# Side-chain swaps in a minibinder against an ErfK/SrfK transpeptidase

A protein surface made largely of strands poses a mixed chemical problem: a partner has to cover nonpolar side chains while accommodating the polar backbone groups between them. The site examined here, on the lipoprotein-anchoring transpeptidase ErfK/SrfK from Sphingomonadales, was of this kind. All structures and binding outcomes below came from a structure prediction model, and none was measured experimentally.

Target sequence: MRWLVLILAAAAAGGLYAAQSPLVAHSAQVTAKPVAAIAAAPIGSEDRITLTPQQRREASAEGGFRQVPLSLLRVNRRMHYGDFEWNDEGVPAGPITIRVDLRTQLLSVFRGGHEIGTAVALYGADSKETPLGSFPVLWKGKDHRSSLYDAPMPFTLRLTGDGVAIHGSNVRWGAATHGCVGVPTEFARHLFAQAKVGDVVTIVRTPSPGPKATG

Starting minibinder, 66 residues: MKIIRRKNRAEYYGLLGIYDYLANKLIEMVDNGVDTQSPEYQEIAELVDDTYKRIEAIEEADEKEQ

Predicted structure:
């Protein structure tokens, strides 16, 4: 049995320098409060929380970010099962990255370091655990149906050859998946429109916080 | 289970093999920390997408002829 294999070579790319401007700085140090209210913020704030340099370092240390995060969507409420926010107003077009934290059950979509979407997600815990790691989107299926479970999987983004995907589902308390990441269907539609084959999904499980330090 | 007669069987199964190779290459590049914005990554990702779409088009065409 004979196969013809085609191998393509890629071209190299160059790098650039950043310009530096002198500034007359300063006055009182801007004491940036930690954004303790990322999950719950006062009404009347802007749609985004801009991360301070310290918060960006903390986020990088937490892991699962393909780019250093620059801003998060301000959510003025606690998010529950079935909840999501999508807002890419003012965020330049470009490639996206996706982060899923199984501890918090939050999926985040970033473009240029700016969160443009976030949702409560279901994951697999019983018969098949959702894998940790970084996964490229391998294919997209708008109206996919699981052959194994004969169930609709709208707006599917396939992550692994053995069937792990992000897809729309009825995200409710007590529901679980067979290893897939289920998000509200309307959120999945937004994500599907932005995602491309090769975009990376990073699935992490951040450790539980230690004993709370109050005061 | 539905059995679909393939009009272009050699092309179809050849594309399945090419897709499997390219998809596994993409996975390997991610595992090795290749910059996903690099030309070499993007070229493989485009080939994965194009190959899948060609497979999908054949499957759709064969189903319509049934």

In the binder's first helix, Tyr19 hydrogen-bonded to the backbone of target Leu138, while Leu26, Ile27 and Val30 gathered around target Pro136. In the following loop, Thr36 and Gln37 met target Val200 and Pro95, respectively. In the second helix, Tyr41 hydrogen-bonded to the backbone of target Gly198, Val48 and Asp49 lay against target Val197, and Tyr52 rested on target Trp139.

Each mutant was made from the working design, the best up to that point, and compared with it. All swaps refer to binder positions.

## The helices and loop over target Pro136, Leu138 and Val197

The first mutant combined p.Ile3Asn, p.Val30Thr, p.Thr36Ser and p.Tyr52His, and it ranked better. Thr30 kept valine's contacts with target Ser134 and Pro136 and added Phe135 and Val200. Threonine resembles valine in shape but carries a hydroxyl, which may suit this partly polar spot. Ser36 loosened the loop's contact with target Val200, His52 stayed on target Trp139, and position 3 had no lasting contact in either form. No single swap could be credited, and all four were carried forward.

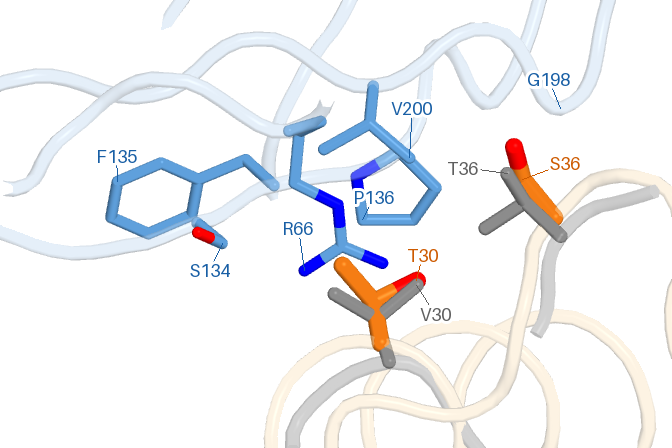
Binder swaps p.Val30Thr and p.Thr36Ser near target Ser134, Phe135, Pro136 and Val200, with old side chains in gray, new ones in orange and target residues in blue. Each close-up shows one of several predicted models, with close polar atoms joined by dashes; the text counts only contacts that most of the models share.

With p.Ala23Pro and p.Ala45Gly, predicted affinity fell sharply. Ala23 had grazed target Leu138, and Ala45 had grazed target Val197 and Gly198, but the mutant could not be placed reliably. Proline interrupts helical hydrogen bonding and glycine adds flexibility, so both helices may have been destabilized.

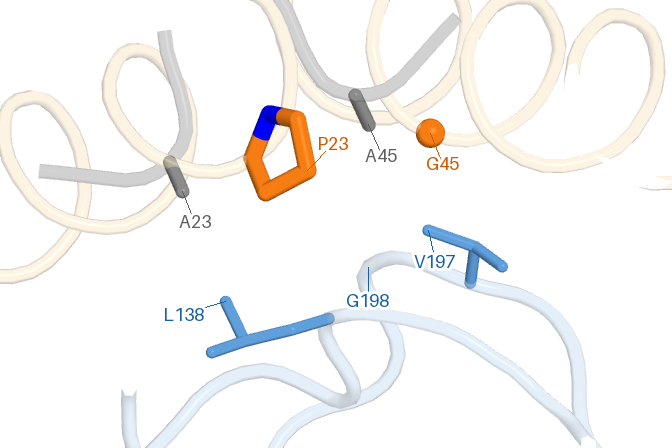
Binder swaps p.Ala23Pro and p.Ala45Gly beside target Leu138, Val197 and Gly198.

The mutant carrying p.Tyr19Met, p.Ala23Val, p.Gln37Ser and p.Asp49Ser ranked far worse. Tyr19 only skimmed target Leu138 and Trp139 in the working design, and Met19 kept just the faint Leu138 contact. The shorter Ser37 lost target Pro95, while Ser49 remained on target Val197. Closer packing of Val23 on target Leu138 and of Ala45 on target Val197 apparently did not compensate.

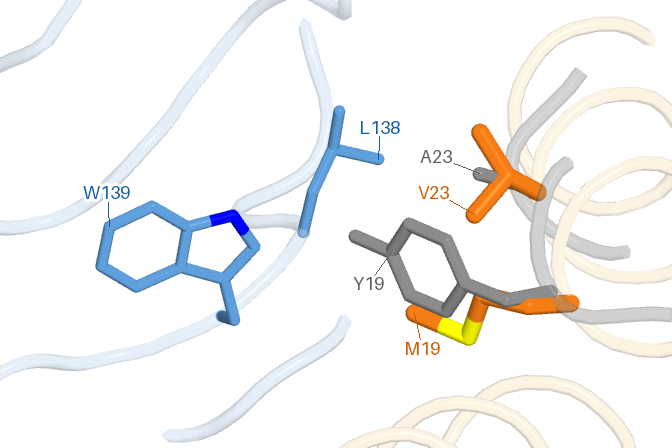
Binder swaps p.Tyr19Met and p.Ala23Val with target Leu138 and Trp139.

Together, p.Ile27Asn, p.Gly33Tyr, p.Ser36Asn and p.Ala45Met gave a design expected to be a much weaker binder. It sat differently on the target. Position 27 left target Pro136 and Leu138 to hydrogen-bond with the Val197 backbone, Asn36 bonded to the backbone of target Lys142, and Met45 lay on target Trp139. Tyr33 found no stable partner where glycine had brushed target Arg66. The new hydrogen bonds thus came at the expense of the original arrangement.

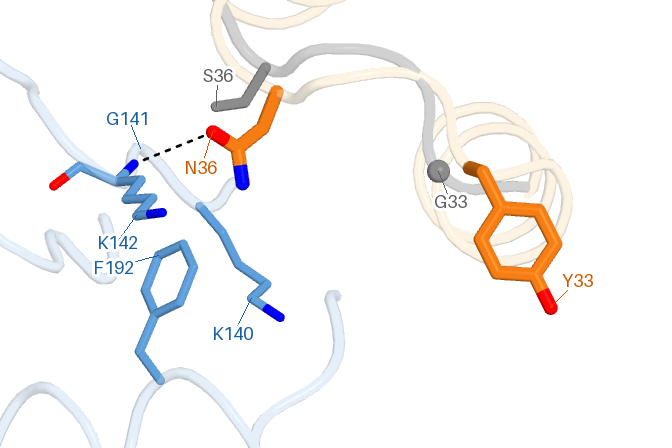
Binder swaps p.Ser36Asn and p.Gly33Tyr with target Lys140, Gly141, Lys142 and Phe192, the old binder superposed on the new pose.

Predicted affinity also fell steeply with p.Tyr19Leu, p.Tyr41Trp, p.Ala45Glu and p.Val48Thr. No dependable binding geometry emerged. The swaps removed the tyrosine that bonded to target Gly198, put charge and polarity beside nonpolar target Val197, and took away the ring near target Trp139. Any of these could have contributed.

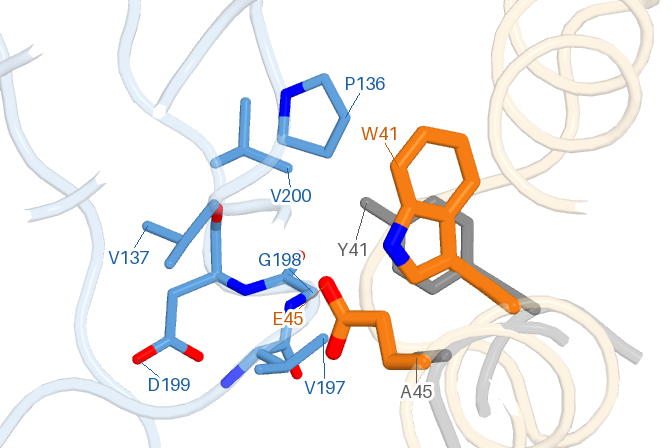
Binder swaps p.Tyr41Trp and p.Ala45Glu near target Val197, Gly198 and Asp199, the mutant superposed on the earlier pose.

The combination of p.Ala23Val, p.Gln37Phe, p.Tyr41Met and p.Asp49Asn ranked far worse. Met41 lost the bond to target Gly198 and settled on Pro136, and Phe37 left target Pro95 for Arg66 and Val200. Val23 made only glancing contacts. As the binder shifted, Leu26 and Ile27 came off target Pro136, and Thr30 came off target Ser134. Asn49 and Ser36 gained hydrogen bonds to the target backbone, but these seemingly counted for less than what was lost.

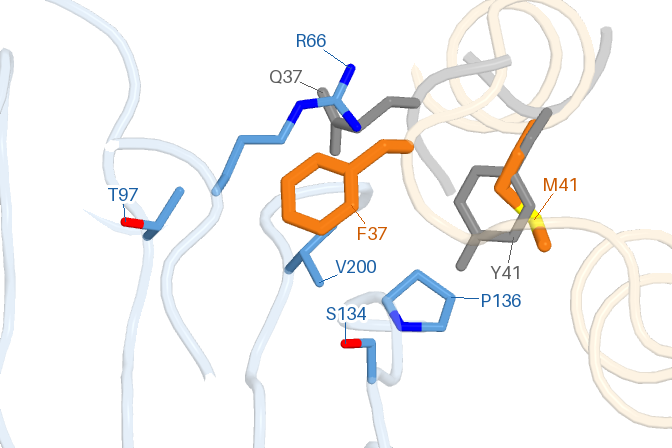
Binder swaps p.Gln37Phe and p.Tyr41Met with target Arg66, Pro136 and Val200, the old binder superposed on the new pose.

## The helical faces along target Pro136 to Lys140 and Val197

When p.Ile27Thr and p.Asp62Tyr were introduced, predicted affinity rose. Thr27, branched like isoleucine but smaller and more polar, kept the contact with target Pro136 and gave up Leu138. Position 62 made no persistent target contact before or after. The contacts did not explain the gain. Both swaps entered the working design.

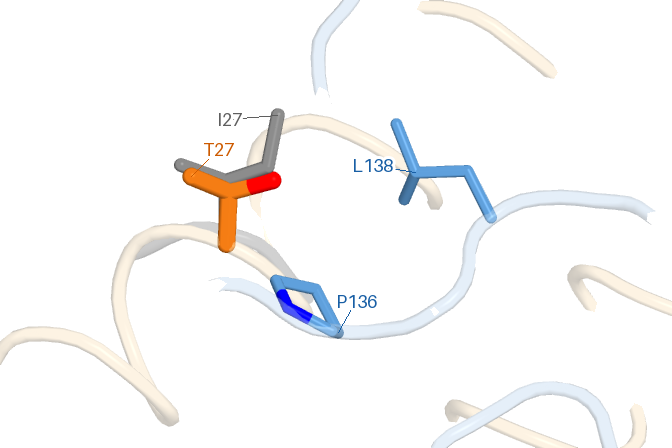
Binder swap p.Ile27Thr beside target Pro136 and Leu138.

The pair p.Ala45Met and p.Asp49Asn ranked far worse. Both original residues had been next to target Val197, and the mutant's placement was uncertain. Methionine may have been too large for the space at position 45, although the loss of charge at position 49 could also have mattered.

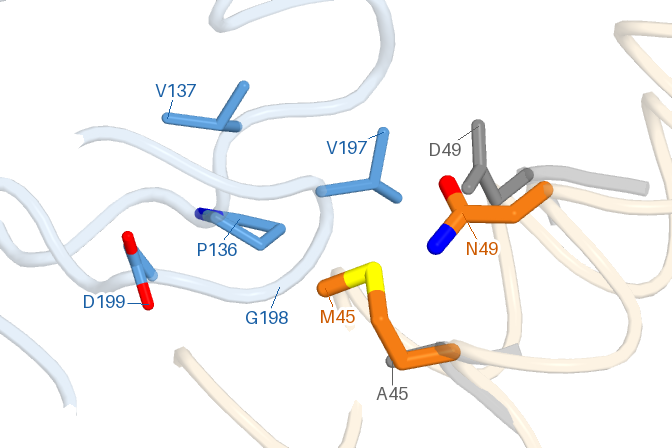
Binder swaps p.Ala45Met and p.Asp49Asn near target Val197, Gly198 and Asp199, the mutant overlaid on the earlier pose.

A mutant with p.His52Asn and p.Glu56Asp was expected to bind much more weakly. The binder shifted, with Asn52 still against target Trp139 and position 56 trading a light touch on target Lys140 for one on Trp139. Tyrosine and histidine at position 52 had both offered a ring to the tryptophan, and a small amide was plausibly a poorer partner, though this swap was not tested alone.

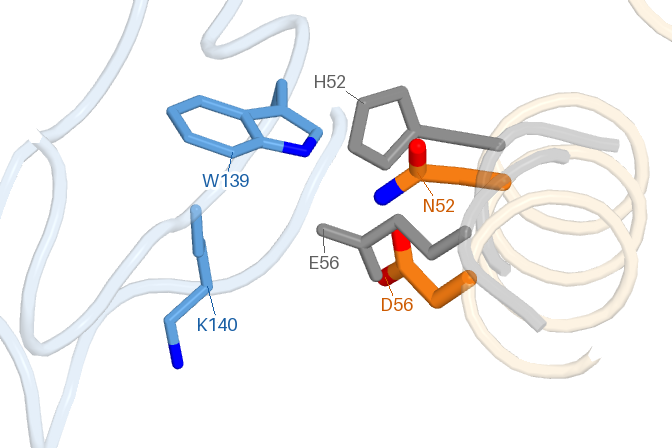
Binder swaps p.His52Asn and p.Glu56Asp with target Trp139 and Lys140.

The swaps p.Tyr19Thr and p.Asp49Thr produced a large fall in predicted affinity. In the working design, Tyr19 was again hydrogen-bonded to the backbone of target Leu138 and Asp49 lay on target Val197, whereas the mutant had no well-defined position. Threonine lacks tyrosine's reach, and its branching near the backbone may have been unfavorable at these helical sites.

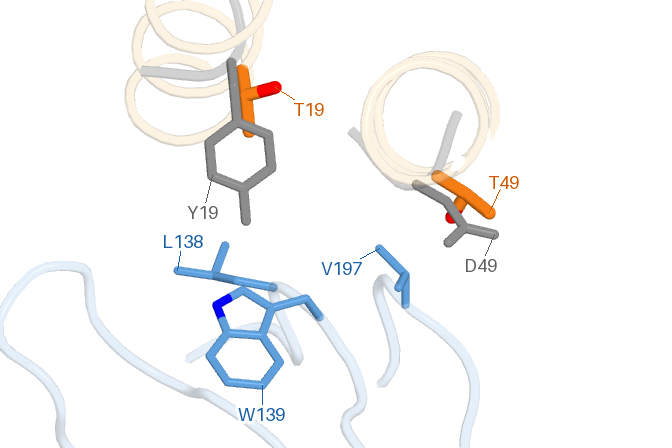
Binder swaps p.Tyr19Thr and p.Asp49Thr with target Leu138, Trp139 and Val197, the mutant overlaid on the earlier pose.

With p.Tyr19Ile and p.Thr27Pro, the design ranked far worse. It could not be docked with confidence. An isoleucine side chain cannot hydrogen-bond to target Leu138 and offers no ring, while proline probably distorted the first helix where it met target Pro136.

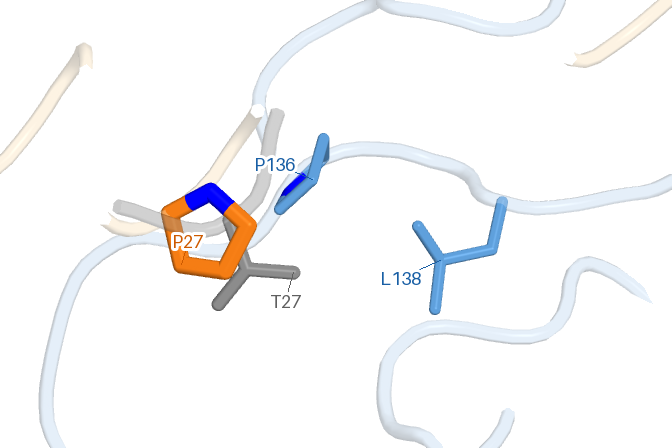
Binder swap p.Thr27Pro beside target Pro136 and Leu138, the mutant superposed on the earlier pose.

Combining p.Thr27Trp with p.Val48Asp lowered predicted affinity greatly. Again, no reliable complex was obtained. Tryptophan may have overfilled the space that threonine occupied at target Pro136, and aspartate would have brought a charge, costly to strip of water, against target Val197.

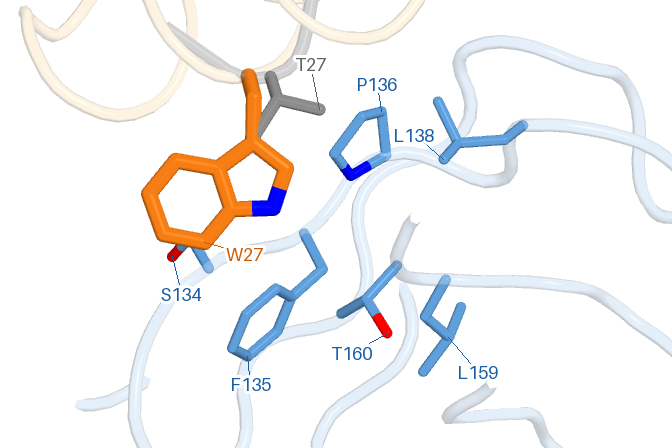
Binder swap p.Thr27Trp near target Pro136, Leu138, Leu159 and Thr160, the mutant superposed on the earlier pose.

## The first helix and the interface rim

The mutant bearing p.Tyr19Phe and p.Asp31Gln was expected to be a stronger binder. Without the hydroxyl, position 19 lost its bond to target Leu138 and laid its ring against target Trp139. Gln31, longer than aspartate and able to donate a hydrogen bond, turned a marginal contact with target Ser134 into a bond to its backbone. The binder shifted, bringing Ala23 and Val48 onto target Leu138. Either swap may have driven the gain, and both were kept.

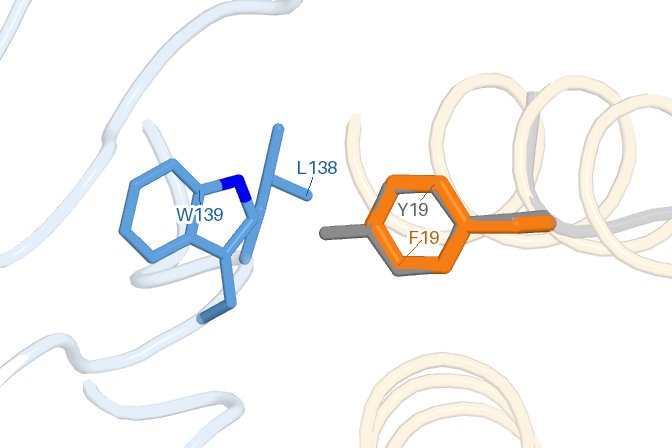
Binder swap p.Tyr19Phe with target Leu138 and Trp139, the old binder overlaid on the new pose.

After p.Ala23Leu and p.Gln37Phe, the design ranked worse. Leu23 still met target Leu138, and Phe37 kept target Pro95 while adding Gln67. However, the binder moved, separating Thr27 from target Pro136 and Val48 from target Leu138. The bulkier side chains may have propped their neighbors away from the surface.

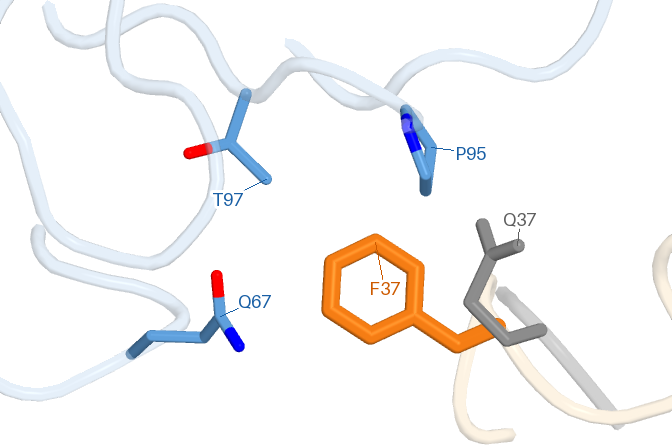
Binder swap p.Gln37Phe with target Gln67, Pro95 and Thr97.

Predicted affinity was essentially unchanged by p.Asn32Ala and p.Arg54Gln. The pose shifted, but neither position engaged the target consistently before or after. These swaps were not retained.

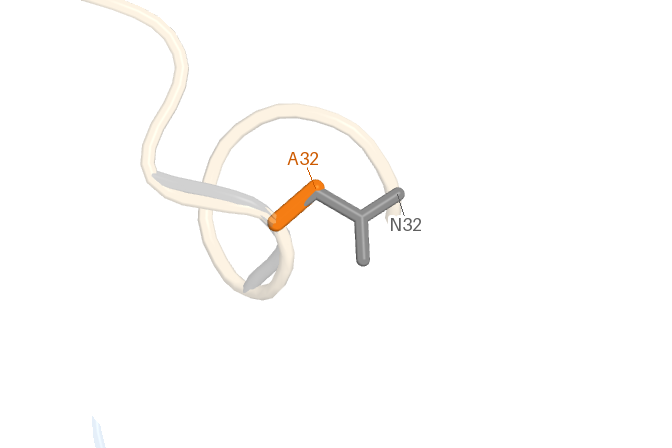
Binder swap p.Asn32Ala, the old binder overlaid on the new pose, with no target residue near enough to be drawn.

## The whole interface

The best design overall carried p.Ile3Asn, p.Tyr19Phe, p.Ile27Thr, p.Val30Thr, p.Asp31Gln, p.Thr36Ser, p.Tyr52His and p.Asp62Tyr. It ranked far better than the starting design, and its interface was predicted with confidence.

Final sequence: MKNIRRKNRAEYYGLLGIFDYLANKLTEMTQNGVDSQSPEYQEIAELVDDTHKRIEAIEEAYEKEQ

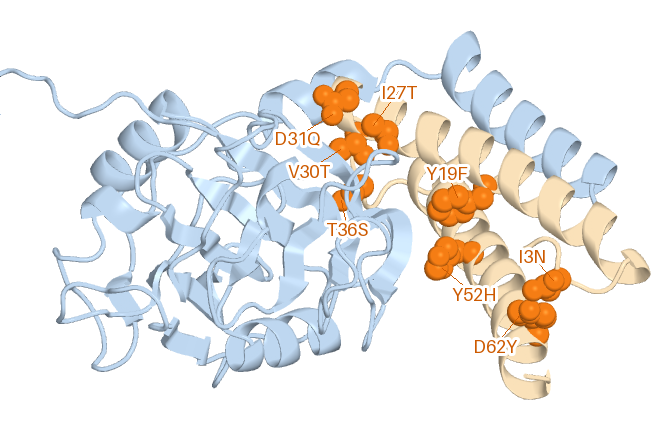
The final complex, with the target in pale blue, the binder in pale orange and side chains that differ from the start as orange spheres.

The predictions favored rings at binder positions 19 and 52 against target Trp139, and Leu26 with compact Thr27 and Thr30 around target Pro136. They favored small Ala23 and nonpolar Val48 on target Leu138, Val48 and Asp49 on target Val197 with a small Ala45 nearby, and Gln37 reaching target Pro95. Hydrogen bonds framed this packing, from Gln31 and Tyr41 to the backbones of target Ser134 and Gly198, and from the binder backbone at Thr30 and Val34 to target Arg66.

Because swaps always came in groups, preferences at single positions remained inferences. Within that limit, the predictions disfavored proline or glycine in the helices, added bulk at positions 23, 27 and 45, polar residues at 48, loss of the rings at 19 and 52, and replacement of Gln37, Tyr41 or Asp49.